User: I want to learn what makes a nanobody better against TusB from the bacterium Endozoicomonadaceae Pac_P3-11-1.
Target sequence: MNTLHIVNKPGSPLALCQRAILPDDGILFIEDGVYCIKENLDDMKNLTQEQSIYCLKTDCQARGIVTIHPHISVIDYDIFVTLSCQYDQVISWF
Starting binder sequence: QVQLVESGGGLVQVGGSLRLSCVVSGSVIFILRMGWYRQAPGKRREMVADINIDGEAYYAGSVKGRFTISRDNAKKTSYLQMNNVKPEDTGVYYCRLTSARVYWGQGTQVTVSS

Structure prediction before any mutation:
Amino acid sequence: MNTLHIVNKPGSPLALCQRAILPDDGILFIEDGVYCIKENLDDMKNLTQEQSIYCLKTDCQARGIVTIHPHISVIDYDIFVTLSCQYDQVISWF
Amino acid sequence: QVQLVESGGGLVQVGGSLRLSCVVSGSVIFILRMGWYRQAPGKRREMVADINIDGEAYYAGSVKGRFTISRDNAKKTSYLQMNNVKPEDTGVYYCRLTSARVYWGQGTQVTVSS
Repeated sequence: MNTLHIVNKPGSPLALCQRAILPDDGILFIEDGVYCIKENLDDMKNLTQEQSIYCLKTDCQARGIVTIHPHISVIDYDIFVTLSCQYDQVISWF
Repeated sequence: QVQLVESGGGLVQVGGSLRLSCVVSGSVIFILRMGWYRQAPGKRREMVADINIDGEAYYAGSVKGRFTISRDNAKKTSYLQMNNVKPEDTGVYYCRLTSARVYWGQGTQVTVSS
């Protein structure tokens, strides 16, 4: 069973997500959650080369986030919908 | 059922060139990123090059200007052109595919001899 975790802001939502996330899970940053990717990825414990890390294009653009680490996939809403169907469950951390 | 098959590795002299290929076999719903990573003995696997769905390429500083990544979406293949190779380029090169999951190839050895 694998889970898509959605994080919409830094702080407690990210911290709680990090305690729950497993190696085969994915994480998607939306809204203010895209600010999490401006930090060093080493500071986001348990997020490794093995995990799928995404951020929503429109939210990144709206917040001026233009330099994105190659491990992070920038996706649109169409791919987000497709991703939600590929995971066994979706958990939101808001 | 998704497999990544690397090819093109081997022995190359310092200053020489190699071209690595990674072919995706099996069904994937989309390919967001294709990348090349390498691992020297006793070291962590490090990113070498990566290319996104729009064709934008990213390189590790140690290979920028010497290596070129490309992808052929019709063939579901990525290529790593390695020019002017150095001894520090020696290692096992792994293909990485980002789709709904991350997939890794089995690796291909590149050995740079003086």
How does the starting design sit?

Advisor: All three CDRs and part of the framework face the target. In CDR1, I29 and F30 lie against the target's helix residues I79, T82, L83 and Q86, while R33 hydrogen-bonds to the backbone of P70 in a loop. CDR2 places D50 and Y58 on that same P70. In CDR3, R96 hydrogen-bonds to the backbone of the target's Q49, and A100 sits by Q86. Framework residue W104 reaches the target's E50. Both the structures and the verdicts that follow come from a prediction model's confidence in the interface; nothing here was measured in a lab.

User: Take the mutant F30K, R33Q, A100P. F30 touches the target's I79, T82 and L83, R33 holds P70 and also touches S73, and A100 touches Q86 and makes backbone hydrogen bonds to Y54 and Y87. Is it an upgrade?

Advisor: Yes, a large predicted upgrade, and it becomes the best design so far. The binder shifts on the target. P100 now covers I79, T82, L83 and Q86, K30 keeps only I79, and Q33 still hydrogen-bonds to P70's backbone while touching H71. Proline's extra nonpolar surface probably suits that helix, but the three substitutions arrive together, so none can claim the gain.

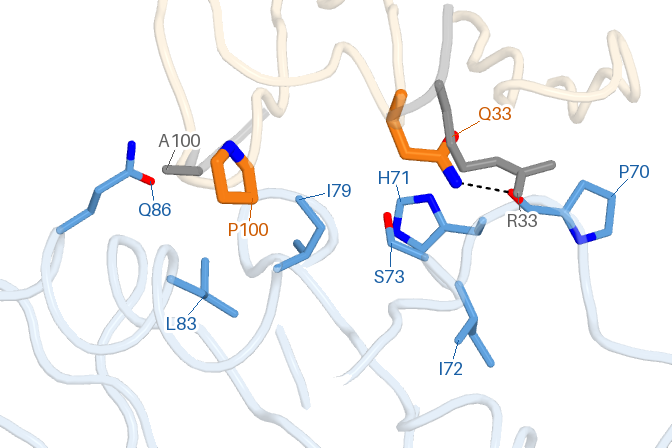
Substitutions A100P and R33Q, old side chains gray and new ones orange, near the target's P70, H71, I79, L83 and Q86 in blue. Only one of the repeated predictions is pictured each time, with dashes for its possible hydrogen bonds; the text goes by what most predictions agree on, which may be fewer bonds.

User: Next, Q33Y, D50E, R96I. Q33 hydrogen-bonds to the backbone of the target's P70, D50 hydrogen-bonds to H71, and R96 hydrogen-bonds to the backbone of E50. Would these help or hurt the interaction with the target?

Advisor: Hurt, and badly, by the prediction. The model no longer finds a placement it trusts, so there are no new contacts to read. One likely factor is R96I: isoleucine has neither the charge nor the hydrogen-bonding ability of arginine. The best design so far stays.

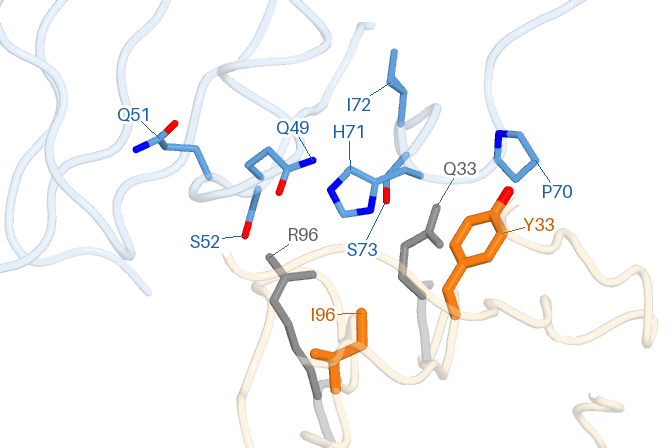
Substitutions Q33Y and R96I near the target's Q49, Q51, P70 and H71.

User: What about K30H, R96Y, T98S? K30 rests on the target's I79, R96 holds E50's backbone, and T98 in CDR3 grazes Y54 and S73. Would this mutant bind the target less well than the best design so far?

Advisor: Yes, less well, by a plain predicted margin. H30 touches I79 and T82, and S98 grazes S73 alone. Y96 merely brushes H71, and its hydrogen bond to E50 is gone. That loss may outweigh the small gain at position 30, though the substitutions are not separated. The mutant is dropped.

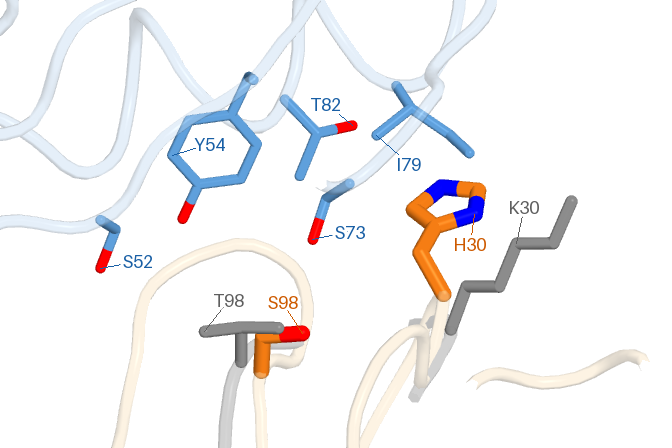
Substitutions K30H and T98S near the target's Y54, S73, I79 and T82.

User: Now L32F, N52L, Y58K. L32 in CDR1 touches the target's S73, while N52 and Y58 in CDR2 touch P70 and H69. Is that an upgrade?

Advisor: No, a large predicted downgrade. The binder moves, F32 lands on I79, and neither L52 nor K58 keeps a steady target contact. Swapping an aromatic ring for a flexible charged chain at 58 may weaken the hold on the H69 and P70 loop, but L32F and N52L could share the blame. The best design so far is unchanged.

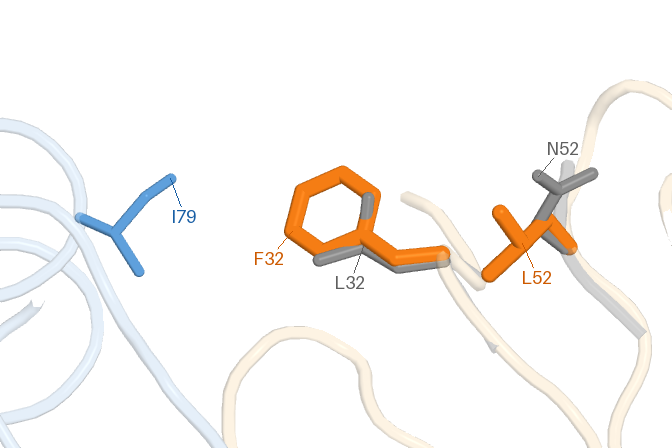
Substitutions L32F and N52L near the target's I79, with the old binder laid onto the new placement.

User: Then Q33L, E56Y, R101K. Q33 holds P70's backbone and touches the target's H71, E56 in CDR2 touches P70, and R101 in CDR3 lies on Q86 with a backbone hydrogen bond to it. Help or hurt?

Advisor: Help, plainly, in the model's view, and this mutant becomes the best design so far. L33 gives up the hydrogen bond but stays on H71. Y56 remains on P70, and K101 keeps Q86 and adds Y87. An aromatic ring is a natural partner for a proline, which may favor Y56, though the gain belongs to the set.

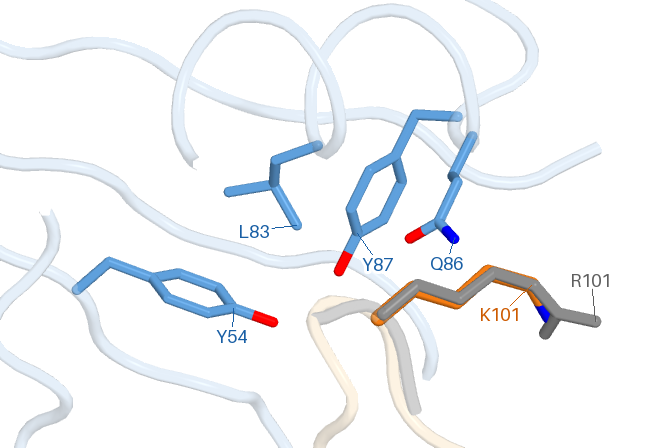
Substitution R101K near the target's Y54, L83, Q86 and Y87.

User: Consider L32F, Y56I, T98P. L32 touches the target's Y54 and S73, Y56 touches P70, and T98 touches Y54. Would this variant bind less well than the best design so far?

Advisor: Yes, far less well, as predicted. The model loses confidence in where the binder sits. Y56I removes the aromatic ring beside P70, which may contribute, but nothing here singles out one substitution. The best design so far stays.

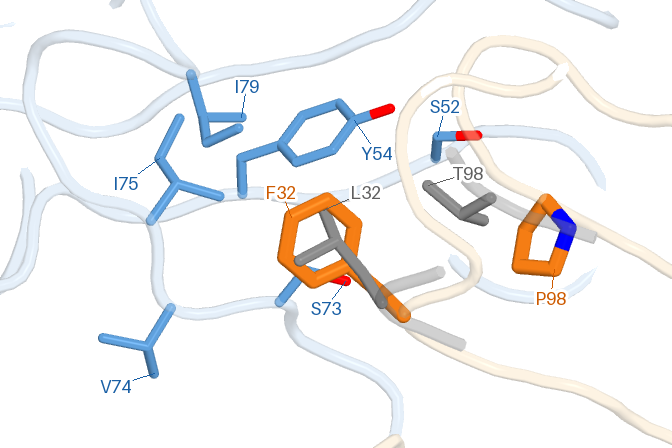
Substitutions L32F and T98P near the target's Y54, S73, I75 and I79.

User: Position 98 alone, then: T98V, where T98 touches the target's Y54. Is it an upgrade?

Advisor: Yes, a plain predicted upgrade, and it is carried forward. V98 touches the same Y54. Framework residue R45 gains contact with E50, while K101 loses Y87. Valine is about threonine's size but has no hydroxyl, so a less polar side chain probably suits the spot beside Y54. As the only substitution, T98V earns the credit.

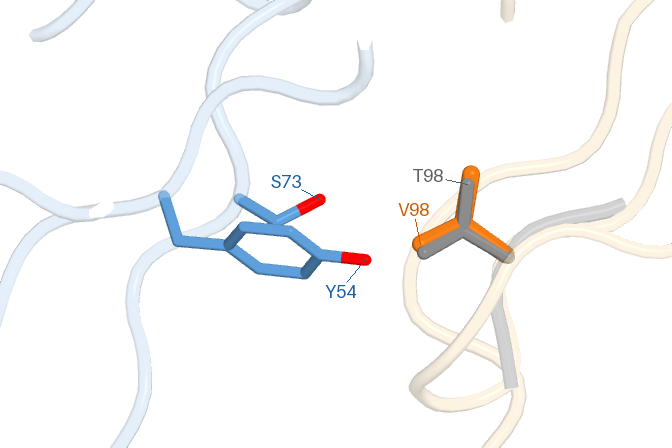
Substitution T98V near the target's Y54 and S73.

User: R96Y by itself? R96 hydrogen-bonds to the backbones of the target's E50 and Q51. Does losing it help or hurt?

Advisor: Hurt, by a large predicted margin. The model has no reliable placement for the mutant. Tyrosine lacks arginine's positive charge and probably cannot replace its hydrogen bonds to this loop. Because nothing else changes, this is direct evidence, within the predictions, for keeping R96. The best design so far holds.

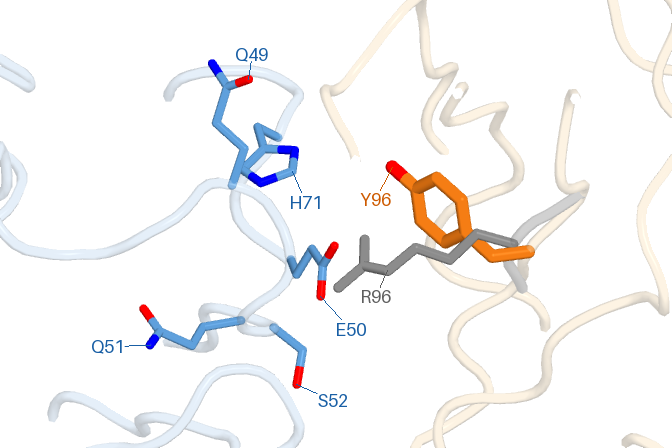
Substitution R96Y near the target's Q49, E50, Q51 and H71, with the variant laid onto the earlier placement.

User: How about K30R, L33P, Y58F? K30 touches the target's I79, L33 touches H71, and Y58 touches H69 and P70. Would it bind less well than the best design so far?

Advisor: Yes, the prediction is far less well. R30 keeps I79 and adds a salt bridge with the target's D76, and F58 keeps both its partners. P33, however, leaves H71 for S73. Proline's rigidity may not suit that spot in CDR1, but this is tentative, since Y58F also removes a hydroxyl. The mutant is not kept.

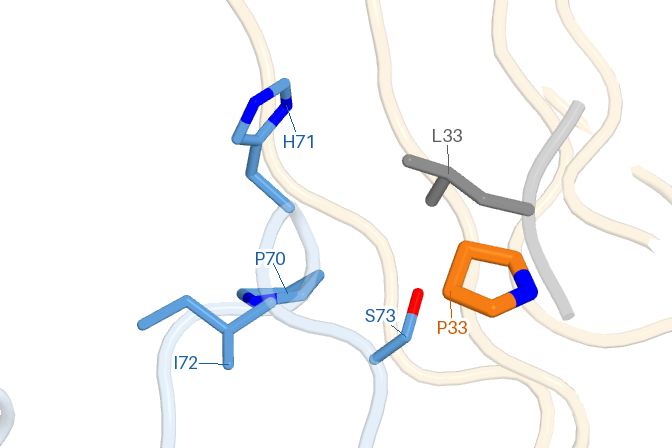
Substitution L33P near the target's P70, H71, I72 and S73.

User: Y103F? Y103 in CDR3 just grazes the target's Q86. Is that an upgrade?

Advisor: No, more of a sidegrade: the predicted binding is about the same. F103 has no steady target contact. The lost hydroxyl seems to matter little, as expected for a residue at the edge of the interface. The best design so far stays as it is.

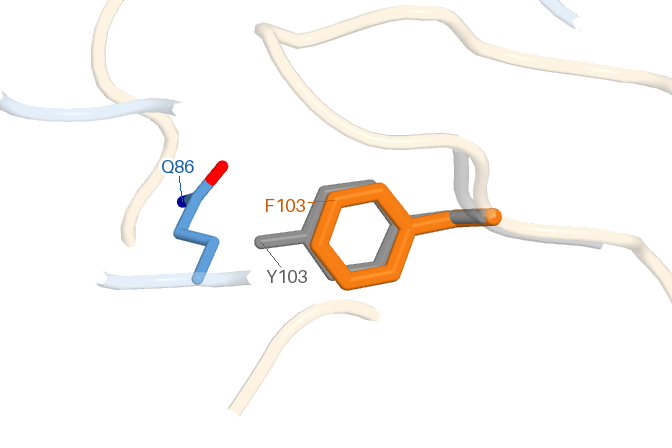
Substitution Y103F near the target's Q86.

User: Try V98Q, P100A, K101R. V98 touches the target's Y54, P100 covers I79, T82, L83 and Q86 with a backbone hydrogen bond to Y54, and K101 lies on Q86 with a backbone hydrogen bond to it. Help or hurt?

Advisor: Hurt, with a large predicted drop. Q98 gains hydrogen bonds to S52 and S73, yet A100 touches only T82, and the backbone hydrogen bonds from 100 and 101 disappear. The smaller alanine probably leaves the nonpolar helix surface less covered, though the three substitutions come together. The best design so far is kept.

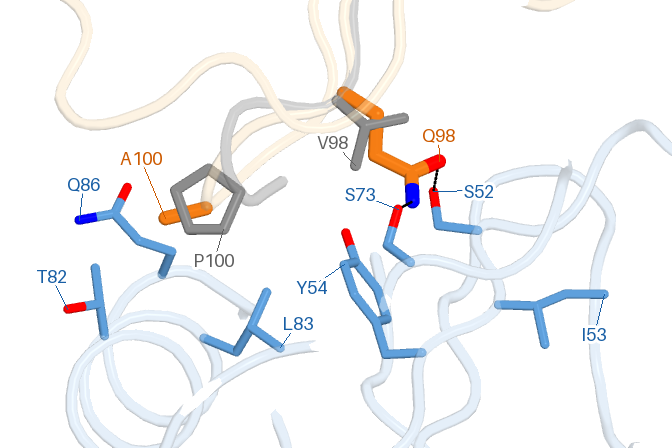
Substitutions P100A and V98Q near the target's S52, Y54, S73, L83 and Q86.

User: And D50L, P100A, Y103K? D50 hydrogen-bonds to the target's H71, P100 covers the helix as before, and Y103 grazes Q86. Would this mutant bind less well than the best design so far?

Advisor: Yes, far less well, the model predicts, with no dependable placement. Leucine cannot make D50's hydrogen bond to H71, and alanine offers less surface than P100. Either could contribute, and the test cannot divide the loss. Nothing is carried forward.

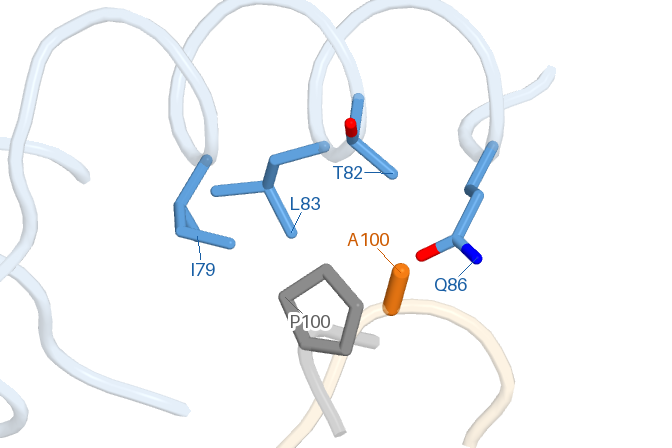
Substitution P100A near the target's I79, T82, L83 and Q86, with the variant laid onto the earlier placement.

User: I29T, K30N, L33R: I29 grazes the target's I79, T82 and Q86, K30 touches I79, and L33 touches H71. An upgrade?

Advisor: No, a plain predicted downgrade. R33 stays on H71 and gains hydrogen bonds to the backbones of P70 and I72, and N30 keeps I79. But T29 loses its target contact, and D50 loses its hydrogen bond to H71. The new polar contacts apparently do not repay what goes missing. The best design so far remains.

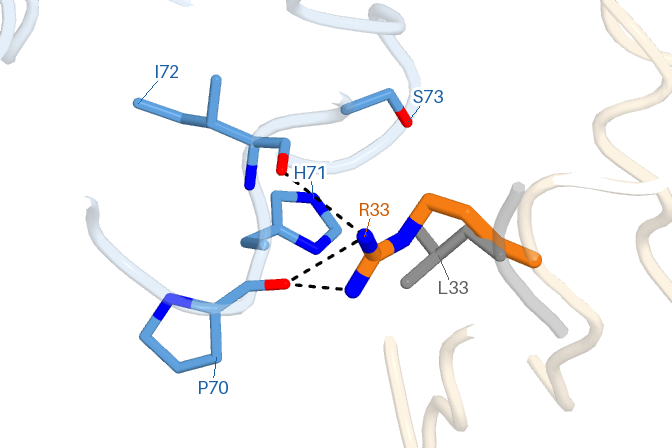
Substitution L33R near the target's P70, H71, I72 and S73.

User: What of I29R, P100A, K101R? I29 grazes the target's helix, P100 covers it, and K101 holds Q86. Help or hurt?

Advisor: Hurt, and by a wide margin in the prediction, with no trustworthy placement. Putting a charged arginine near nonpolar I79 and shrinking P100 both look unfavorable, but their shares are unknown. The mutant is set aside.

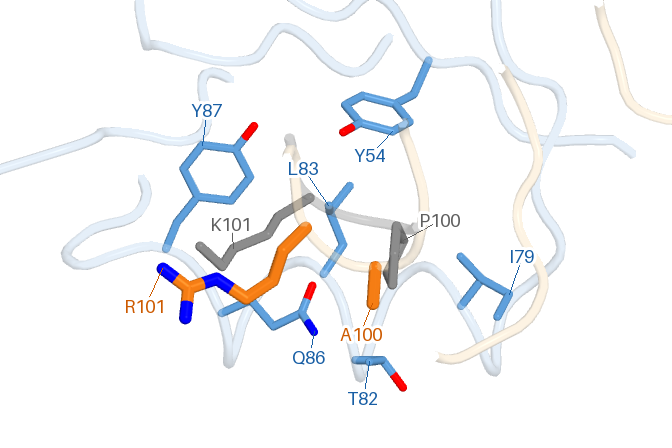
Substitutions P100A and K101R near the target's Y54, I79, L83, Q86 and Y87, with the variant laid onto the earlier placement.

User: L32T, Y56I, V98Y? L32 touches the target's S73 and I75, Y56 touches P70, and V98 touches Y54. Would it bind less well than the best design so far?

Advisor: Yes, far less well, by prediction, and again the model cannot place the binder with confidence. Y98 is much bulkier than valine and L32T is more polar than leucine, so either may fit poorly. The best design so far stands.

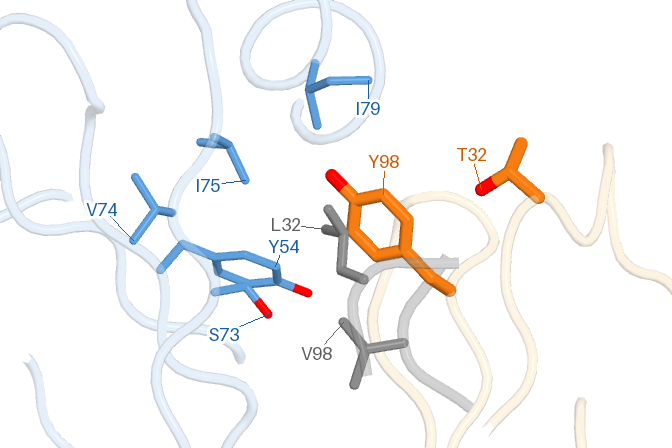
Substitutions V98Y and L32T near the target's Y54, S73, I75 and I79.

User: K30V, S99Q, V102T? K30 touches the target's I79, S99 grazes Q86, and V102 grazes S52 and Y54. Is it an upgrade?

Advisor: No, a large predicted downgrade. V30 still touches I79, Q99 still grazes Q86, and T102 gains a hydrogen bond to S52. R96 also bonds to S52, and K101 to N2. These contacts do not explain the fall. The best design so far is kept.

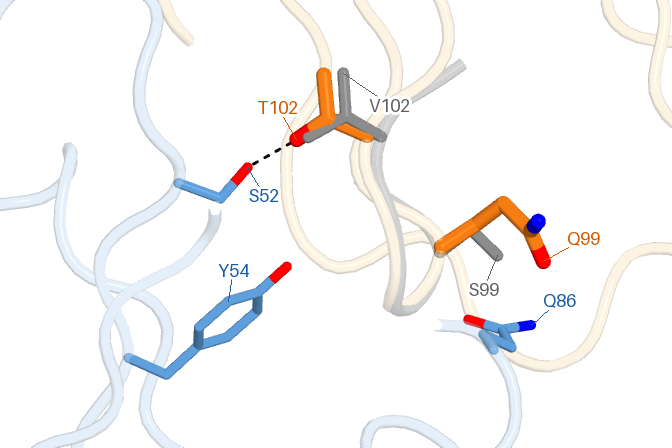
Substitutions V102T and S99Q near the target's S52, Y54 and Q86.

User: So which design comes out on top?

Advisor: The one that T98V completes. Relative to the start it carries F30K, R33L, E56Y, T98V, A100P and R101K, and it is predicted to be far better.
Final binder sequence: QVQLVESGGGLVQVGGSLRLSCVVSGSVIKILLMGWYRQAPGKRREMVADINIDGYAYYAGSVKGRFTISRDNAKKTSYLQMNNVKPEDTGVYYCRLVSPKVYWGQGTQVTVSS

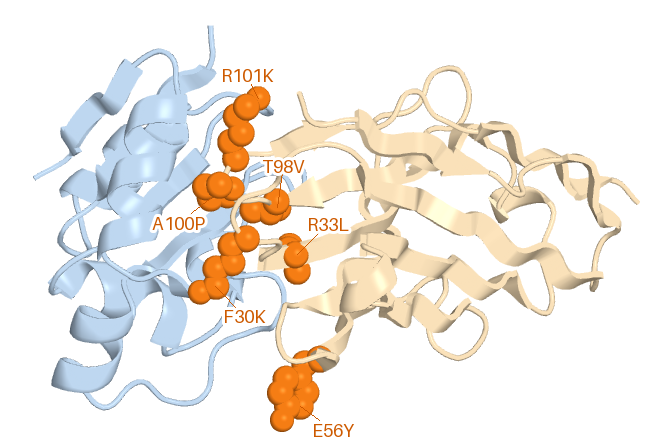
The whole final complex, target pale blue and binder pale orange, with the side chains that differ from the start as orange spheres.

User: What does this target want from a binder?

Advisor: The predictions favor a positively charged, hydrogen-bonding arginine at 96, facing the target's loop at E50 and Q51. R96Y alone is costly, and both other mutants that replace R96 also fall. They favor a small nonpolar side chain at 98 beside Y54: valine beats threonine in a clean comparison, while serine, proline, glutamine and tyrosine appear only in losing sets.

The rest is less certain, because the substitutions came in groups. P100 seems valuable against I79, T82, L83 and Q86, since every return to alanine accompanies a large loss. Y56 and Y58 suit the H69 and P70 loop, L32 looks better than phenylalanine or threonine, and D50 is worth keeping for its hydrogen bond to H71. Leucine is the best-supported choice at 33, and lysine at 30 and 101, though none of these is tested alone. Position 103 tolerates phenylalanine.

What to avoid is giving up R96, shrinking P100, or putting bulk or polarity at 98. Nor should a new hydrogen bond or salt bridge be taken as proof of progress: several mutants gain one and are still predicted to bind worse.